# Antibody substitutions against a DUF6794 domain-containing protein

Target sequence: MNKFLTPDEIAAVVFSRMNESDLNAVRTDAPTAEDMIRYHHGIGTSIRNEFGLWDAGNPHVKVDAAPNAQGVIDDPMFPDQVSHEILKKVWALVQTKTAA

Starting antibody Fv: VH: EVQLQESGPSLVKPSQTLSLTCSVTGDSITSYDWSWIRKFPGNKLEYMGYIVSFSYENYHPSLKSRISITRDTSKNQHYLQLSSVTTEDTATYYCANVPFDYWGEGTLVTVSA VL: DIVLTQSPATLSVTPGDSVSLSCRASQSVYRKLHWYQQKSHESPRLLIKYASTRESGIPSRFSGSGSGTDFTLSINSVETEDFGMYFCQQEKSNDLTFGGGTKLEIK

Folding the sequences together gives this model.
């Protein structure tokens, strides 16, 4: 079996763990998918560490991506960008679940 | 511009609960995640923790049993509660956003009988 | 917990000197390492984020380098307003930690 989950699989696992309070918080605090950036340092950090996004053997990331001229690492496979895409997928899943 | 100001008692007795308020102006508190940091005598900084919307626990491990960080969006404030304080909790307390580019002015809290 | 060890603990310099402050992490923090300055009776001020990116408004005499476990804050031609405490801080883990600090003092 592949050791590393795909971004879609990770989003599904994260979504499966969310209780109603978590769902309501996303609905209130992240009106758009891009607003999920607000979770980058919280659950985003947990995603990066739990699902092996800092592991150089993970085919879904590039942990050694180089910074651009402004000193920012903007490679779409850098763990930060991958976890942000995962958070946006979680956002999309939240939209499919109707609030009670 | 975003500005943060701590408020609360400057003196707390041992075993009581320390309660501090961070008042935010210049933006909505929903635009950032908020945290508390304290500076001990001797210039040591300690990140105390923050709370995000996912029932995600993010407190310093040594404080986990006695800390709570909460917010009130209608007042644009967030709060620290630290229970069962001892003299070792004497410190200057700062509120800050994550990743710590906005800081409050800090408030000294002394825990003394 | 990721332990950040700063050295030296105290650095006494004359204005105009160039200095380097060290921060070493107990495990790799990649580039998730930030530097702060705290002057007496002031709040900490972010200087350098992500190891080498200078925060807006920070003078060009401040620079950061390193990745992984070894990081350096450099100050070229120290000015009198630069003395105070300098802290590194990692955000690789949710248990955010600061280094013990380096005191930069005028000789």
């Amino acid at each position: 079996m592949n050791k590393f989950l795909t971004p879609d699989e990770i989003a599904a696992v994260v979504f499966s763990r969310m209780n109603e309070s978590d769902l309501n918080a996303v609905r209130t605090d992240a009106p758009t998918a891009e607003d999920m950036i607000r979770y980058h340092h919280g659950i985003g950090t947990s995603i990066r560490n739990e699902f092996g996004l800092w592991d150089a053997g993970n085919p879904h990331v590039k942990v050694d991506a180089a910074p651009n001229a402004q000193g920012v690492i903007d490679d779409p496979m850098f763990p930060d960008q991958v976890s942000h895409e995962i958070l946006k997928k979680v956002w999309a899943l939240v939209q499919t679940k109707t609030a009670a | 511009e975003v500005q943060l100001q701590e408020s609360g008692p400057s003196l707390v007795k041992p075993s009581q609960t320390l309660s501090l308020t961070c008042s935010v102006t210049g933006d909505s508190i929903t635009s950032y995640d908020w945290s508390w940091i304290r500076k001990f005598p001797g210039n040591k900084l300690e990140y105390m923790g923050y709370i995000v919307s996912f029932s995600y626990e993010n407190y310093h491990p040594s404080l986990k049993s006695r800390i709570s960080i909460t917010r009130d969006t209608s007042k644009n404030q967030h709060y620290l509660q630290l229970s069962s304080v001892t003299t070792e909790d004497t410190a200057t307390y700062y509120c800050a956003n994550v990743p710590f580019d906005y800081w409050g002015e800090g408030t000294l809290v002394t825990v003394s009988a | 917990d990721i332990v950040l060890t700063q050295s030296p603990a105290t650095l006494s310099v004359t204005p105009g000197d160039s200095v380097s402050l060290s921060c070493r992490a107990s495990q790799s923090v990649y580039r998730k390492l930030h530097w702060y300055q705290q002057k007496s009776h002031e709040s900490p001020r972010l200087l350098i984020k992500y190891a080498s990116t200078r925060e807006s408004g920070i003078p060009s005499r401040f620079s950061g380098s390193g990745s992984g476990t070894d990081f350096t804050l450099s100050i070229n031609s120290v000015e009198t307003e630069d003395f105070g405490m300098y802290f590194c801080q990692q955000e690789k883990s949710n248990d955010l930690t600061f280094g013990g600090g380096t005191k930069l003092e005028i000789k």

Binder residues carry H: for the heavy chain or L: for the light chain, while target residues have no prefix. Numbering is sequential along each chain and follows no antibody scheme. All structures, and all verdicts on binding, come from computation rather than measurement.

The site on this DUF6794 protein is mostly helical. The heavy chain faces Met18, Asp22, Val26 and the stretch from Arg38 to Ser46. The light chain continues from His41 to Asn49 and reaches the loop residues Trp54 and Val63, as well as Asp80. Each step modifies the working design, the best so far.

## Step 1: H:Thr30Ile

H:Thr30, in CDR-H1, makes a backbone hydrogen bond to Arg38. Replacing it with isoleucine is predicted to destabilize the complex, and the substitution is dropped. The variant has no reliable pose. Isoleucine keeps the backbone groups but lacks a hydroxyl, so this spot may prefer a small polar side chain.

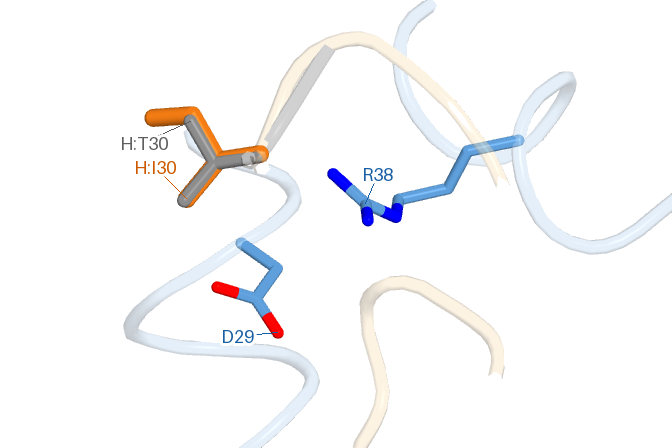
H:Thr30Ile overlaid on the earlier pose near Asp29 and Arg38, with the old side chain gray, the new one orange and target residues blue. Dashes in these pictures mark polar contacts in a single prediction; the text goes by what most predictions agree on, which may be fewer bonds.

## Step 2: H:Tyr32Phe

H:Tyr32 only grazes Arg38. With phenylalanine here, the target is expected to find an essentially unchanged partner, so tyrosine stays. The new ring makes no lasting contact, and although hydrogen bonds rearrange elsewhere, the missing hydroxyl seems to matter little.

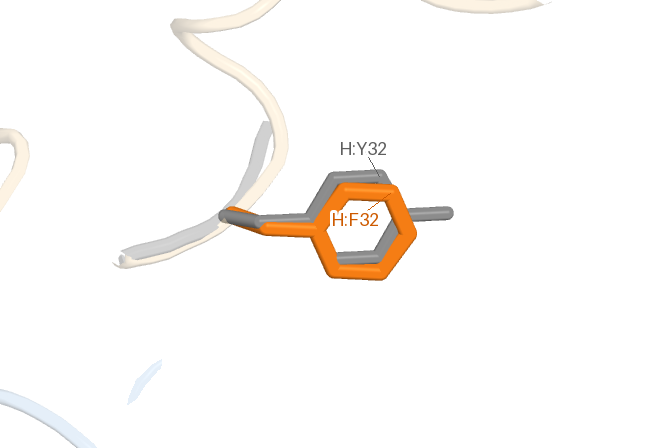
H:Tyr32Phe, with the old binder overlaid on the new pose.

## Step 3: H:Pro99Gly and L:Tyr30Asp

H:Pro99, in CDR-H3, rests against His41. L:Tyr30, in CDR-L1, lies against Trp54 and Val63 and hydrogen-bonds to the Trp54 backbone. The pair is flagged as probably binding more loosely than the working design and is set aside. No dependable pose emerges. Both substitutions remove a packing ring, and this step cannot apportion the loss.

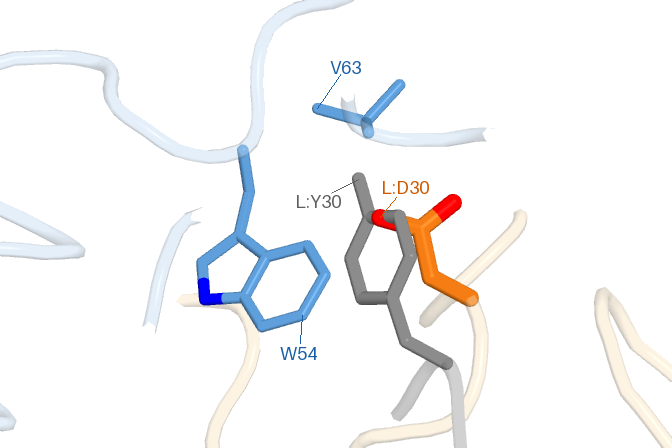
L:Tyr30Asp with Trp54 and Val63.

## Step 4: L:Lys32Glu

L:Lys32 packs against Trp54 and forms a salt bridge with Asp80, but also sits near the positive Arg48. The change to glutamate is predicted to help binding greatly, and it enters the working design.

Glutamate keeps the Trp54 contact, and L:Glu91 now packs against His41. The charge reversal trades an unfavorable neighbor in Arg48 for another in Asp80. A reasonable inference is that relieving repulsion from Arg48 matters more than the lost salt bridge, so weigh every nearby charge before trusting one attractive pair.

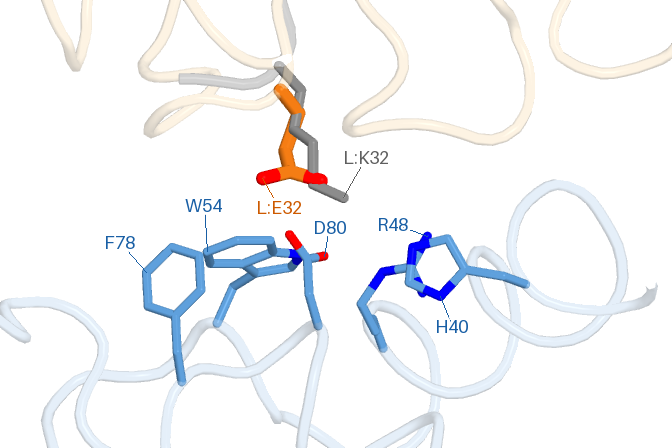
L:Lys32Glu among His40, Arg48, Trp54, Phe78 and Asp80.

## Step 5: H:Ser55Ala

H:Ser55, in CDR-H2, hydrogen-bonds to Asn19 and Asp22, with a backbone bond to Asp22 as well. Alanine leaves the modelled complex about as stable as before and is not adopted. Only the backbone bond survives. The hydroxyl's bonds apparently add little, perhaps because water can satisfy the same groups.

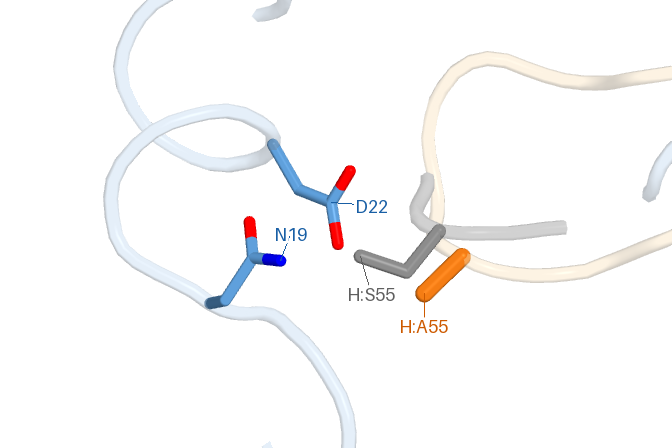
H:Ser55Ala beside Asn19 and Asp22.

## Step 6: H:Asp33Glu

H:Asp33, in CDR-H1, has no consistent contact with the target. With glutamate installed, the target is predicted to find a tighter partner, and the substitution is carried forward.

The longer side chain packs against Tyr39. CDR-H2 also adjusts: H:Tyr50 hydrogen-bonds to the Ile43 backbone, and H:Ser55 and H:Tyr56 bond to Arg17, while H:Ser55 gives up bonds to Asn19 and Asp22. Since the charge is unchanged, extra reach is the likely benefit.

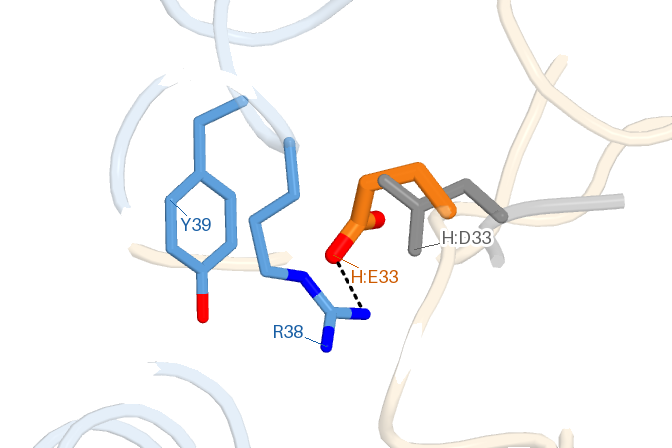
H:Asp33Glu with Arg38 and Tyr39.

## Step 7: H:Phe54Pro and L:Tyr30Arg

H:Phe54 nestles among Val14, Met18, Asp22, Val26, Tyr39 and Ile43, with a backbone hydrogen bond to Asp22. L:Tyr30 still covers Trp54 and Val63. This variant is flagged as probably far looser than the working design and is discarded. It cannot be placed with confidence. Proline offers less surface and no backbone NH, while arginine brings charge to a nonpolar patch; either or both could be responsible.

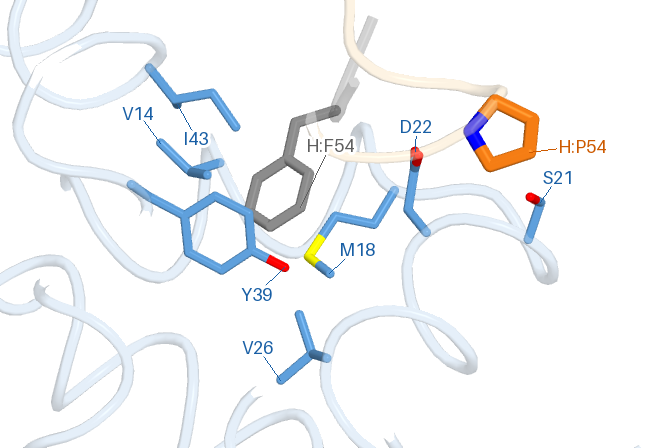
H:Phe54Pro overlaid on the earlier pose among Val14, Met18, Asp22, Val26, Tyr39 and Ile43.

## Step 8: L:Lys92Glu

L:Lys92, in CDR-L3, lies against Trp54 and makes a backbone hydrogen bond to Asn49. The glutamate change is predicted to hurt binding severely, so lysine remains. There is no trustworthy pose to inspect. Lysine's long hydrocarbon stem may suit the tryptophan ring, and another acid alongside L:Glu32 and L:Glu91 may concentrate too much negative charge.

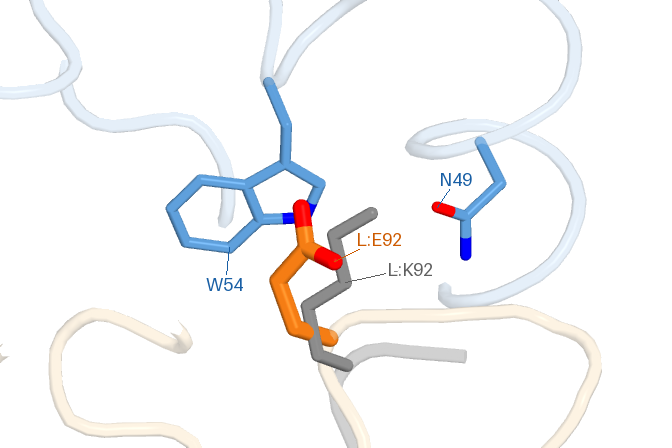
L:Lys92Glu with Asn49 and Trp54.

## Step 9: L:Glu91Thr

L:Glu91 packs against and hydrogen-bonds to His41, and forms a salt bridge with Arg48. Threonine is computed to destabilize the complex and is not kept. It still touches His41, but both polar interactions disappear and CDR-H2 reshuffles its hydrogen bonds. A short, neutral side chain probably cannot replace a carboxylate that reaches Arg48.

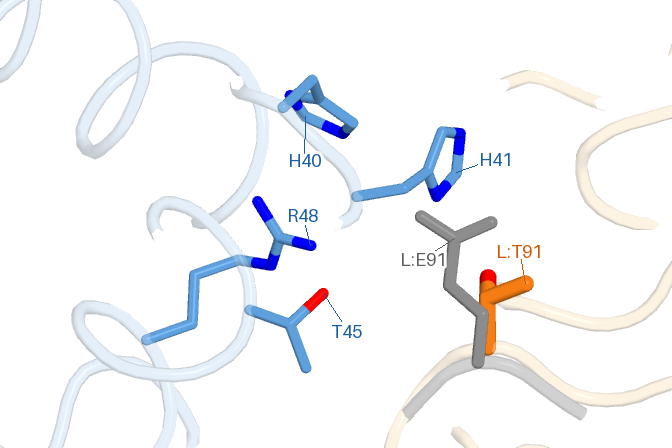
L:Glu91Thr among His40, His41, Thr45 and Arg48.

## Step 10: L:Arg31Asn

L:Arg31 hydrogen-bonds to the Gly71 backbone and leans on Ile73. Given asparagine, the target is expected to find much the same partner, and arginine stays. Asparagine loses the hydrogen bond but packs against Ile73 and Phe78. The exchange may balance out, or these loop contacts may simply contribute little.

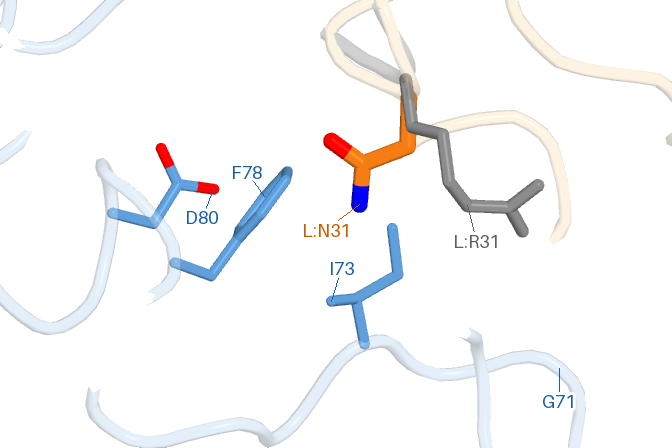
L:Arg31Asn near Gly71, Ile73, Phe78 and Asp80.

## Step 11: H:Tyr32Leu

In the current working design, H:Tyr32 makes a backbone hydrogen bond to Arg38. Leucine is flagged as probably indistinguishable in binding and is not taken up. It packs against Arg38 instead, while H:Glu33 gains contact with Gly42. Together with the phenylalanine result, this suggests that neither the hydroxyl nor the ring is needed.

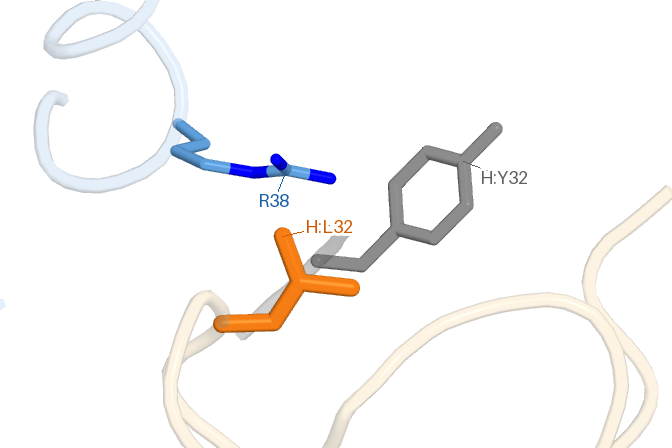
H:Tyr32Leu beside Arg38.

## Step 12: H:Glu33Asp and H:Phe54Ile

H:Glu33 rests on Tyr39, and H:Phe54 occupies its largely hydrophobic pocket. The double change is predicted to hurt binding, and both substitutions are dropped.

Aspartate only brushes Arg38 and Gly42. Isoleucine contacts Asp22, Ala25, Tyr39 and Ile43 but misses Val14, Met18 and Val26. Undoing step 6 plausibly explains some of the loss; poorer filling of the pocket may add to it, but is not tested alone.

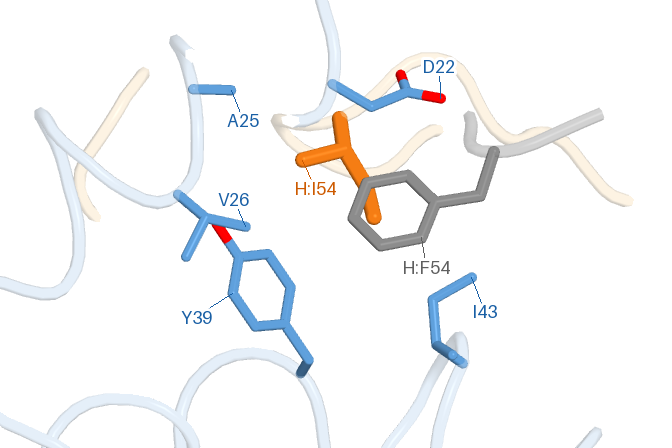
H:Phe54Ile, with the old binder overlaid on the new pose, among Asp22, Ala25, Val26, Tyr39 and Ile43.

## Step 13: H:Tyr50Arg and L:Ser52Asp

H:Tyr50 lies over Gly42 and Ile43 and hydrogen-bonds to the Ile43 backbone. L:Ser52, in CDR-L2, just skims Gly71. Together the substitutions destabilize the predicted complex, and neither is retained.

Arginine makes only glancing contact with His41, Gly42, Thr45 and Ser46, and aspartate remains as marginal as serine. A flat ring suits the helix surface that a glycine leaves open, so losing tyrosine is the likelier cause, though the two are not separated.

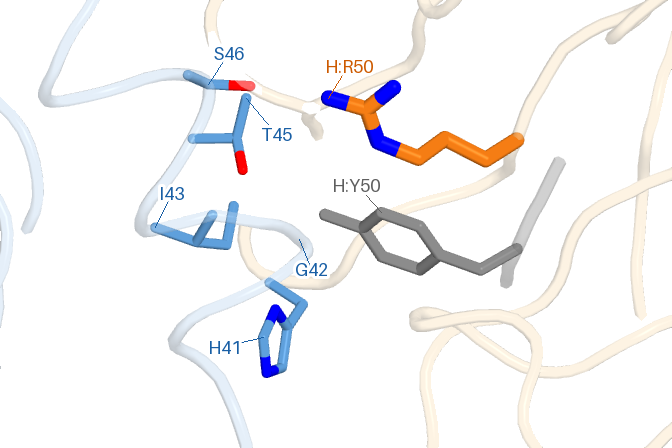
H:Tyr50Arg near His41, Gly42, Ile43, Thr45 and Ser46.

## Step 14: H:Ser55Gly and H:Pro99Gly

H:Ser55 hydrogen-bonds to the Arg17 backbone, and H:Pro99 packs against His41. With both glycines in place, the target is predicted to find a tighter partner, and both join the working design.

The glycines themselves hardly meet the target. However, L:Glu91 gains a hydrogen bond to Thr45 and L:Asn94 packs against Asn49, while H:Tyr50 loses its bond to Ile43. Freer loops may let the Fv settle better, but neither glycine can be credited alone. Since H:Pro99Gly is tolerated here, suspicion for step 3 shifts toward L:Tyr30Asp.

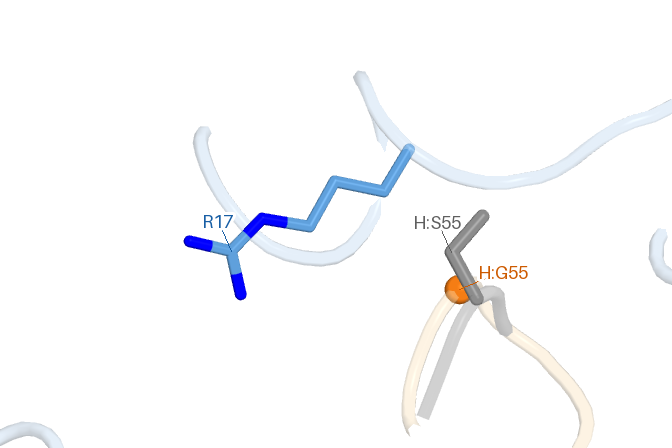
H:Ser55Gly beside Arg17.

## Step 15: L:Asp95Pro

L:Asp95, in CDR-L3, makes no persistent target contact. Proline is flagged as probably binding about as well as the working design, which stays as it is. Proline does not engage the target either. Elsewhere, H:Val52 gains packing on Ala25 and Tyr39 while H:Glu33 loses it on Tyr39 and Ile43, shifts that may offset each other.

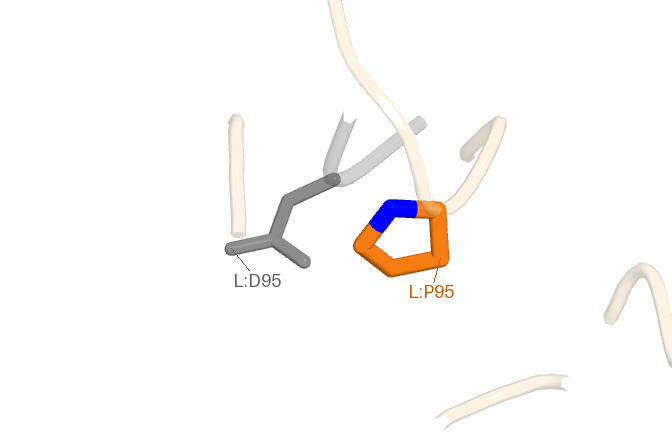
Close-up of L:Asp95Pro.

## Step 16: H:Phe54Lys

H:Phe54 packs among Met18, Asp22, Val26, Tyr39 and Ile43. The lysine change is predicted to hurt binding badly and is rejected. The pose shifts, lysine merely grazes Asn19 and Asp22, and H:Glu33 and H:Tyr56 lose contacts too. Burying a charge among nonpolar residues is costly, and the ring probably anchors this whole side of the interface.

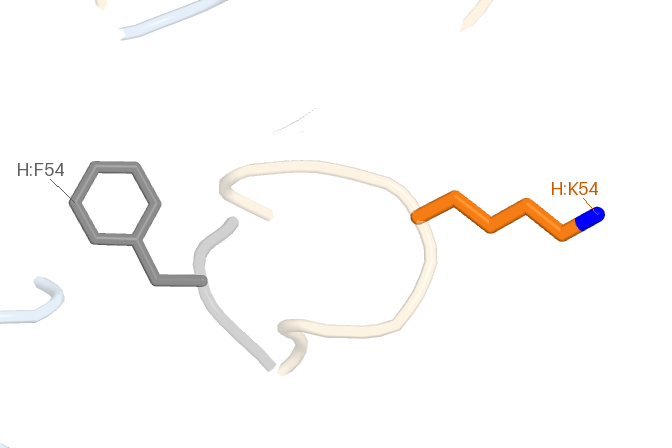
H:Phe54Lys, with the old binder overlaid on the new pose.

## Step 17: L:Tyr30Glu

L:Tyr30 packs against Trp54 and Val63. Glutamate is predicted to destabilize the complex, so tyrosine stays. It keeps contact with Trp54 but loses Val63, and new contacts from H:Tyr56 to Ile47 and L:Asn94 to Asn49 do not compensate. This patch seems to prefer a broad, uncharged ring, consistent with the paired aspartate and arginine variants.

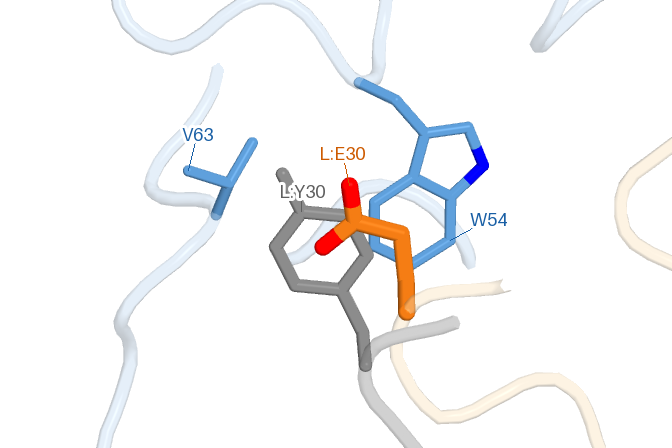
L:Tyr30Glu with Trp54 and Val63.

## The final design

The best design comes from step 14 and carries L:Lys32Glu, H:Asp33Glu, H:Ser55Gly and H:Pro99Gly. It is predicted to bind far better than the start, with a confidently modelled interface.

Final sequence: VH: EVQLQESGPSLVKPSQTLSLTCSVTGDSITSYEWSWIRKFPGNKLEYMGYIVSFGYENYHPSLKSRISITRDTSKNQHYLQLSSVTTEDTATYYCANVGFDYWGEGTLVTVSA VL: DIVLTQSPATLSVTPGDSVSLSCRASQSVYRELHWYQQKSHESPRLLIKYASTRESGIPSRFSGSGSGTDFTLSINSVETEDFGMYFCQQEKSNDLTFGGGTKLEIK

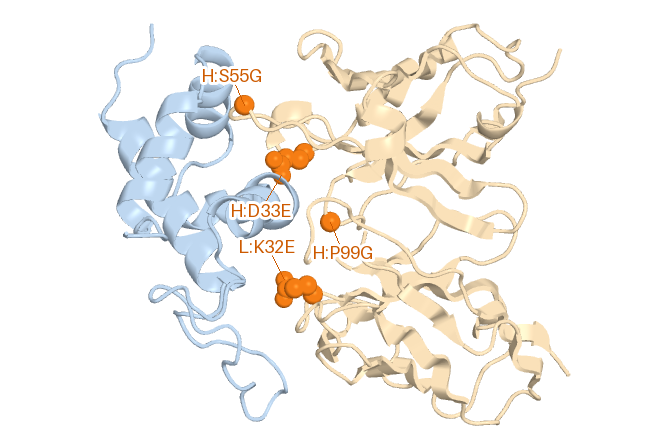
The final complex, with the target pale blue, the binder pale orange and side chains that differ from the start as orange spheres.

## What this target wants

The predictions favor aromatic side chains on the nonpolar patches: H:Phe54 in the pocket lined by Met18, Val26, Tyr39 and Ile43, and L:Tyr30 against Trp54 and Val63. H:Tyr50 over Gly42 probably belongs with them, although it is changed only in a pair.

Near Arg48 they favor glutamate at L:32 and L:91, with L:Lys92 retained against Trp54. On the heavy chain they favor the reach of H:Glu33 toward Tyr39, Gly42 and Ile43, a small polar H:Thr30, which hydrogen-bonds to Asp29 in the final model, and glycines at H:55 and H:99 taken together. H:32, L:31 and L:95 tolerate the replacements tried without gaining from them.

The predictions argue against charged side chains in place of the interface aromatics, lysine at L:32 beside Arg48, a short neutral residue at L:91, an acid at L:92 and isoleucine at H:30.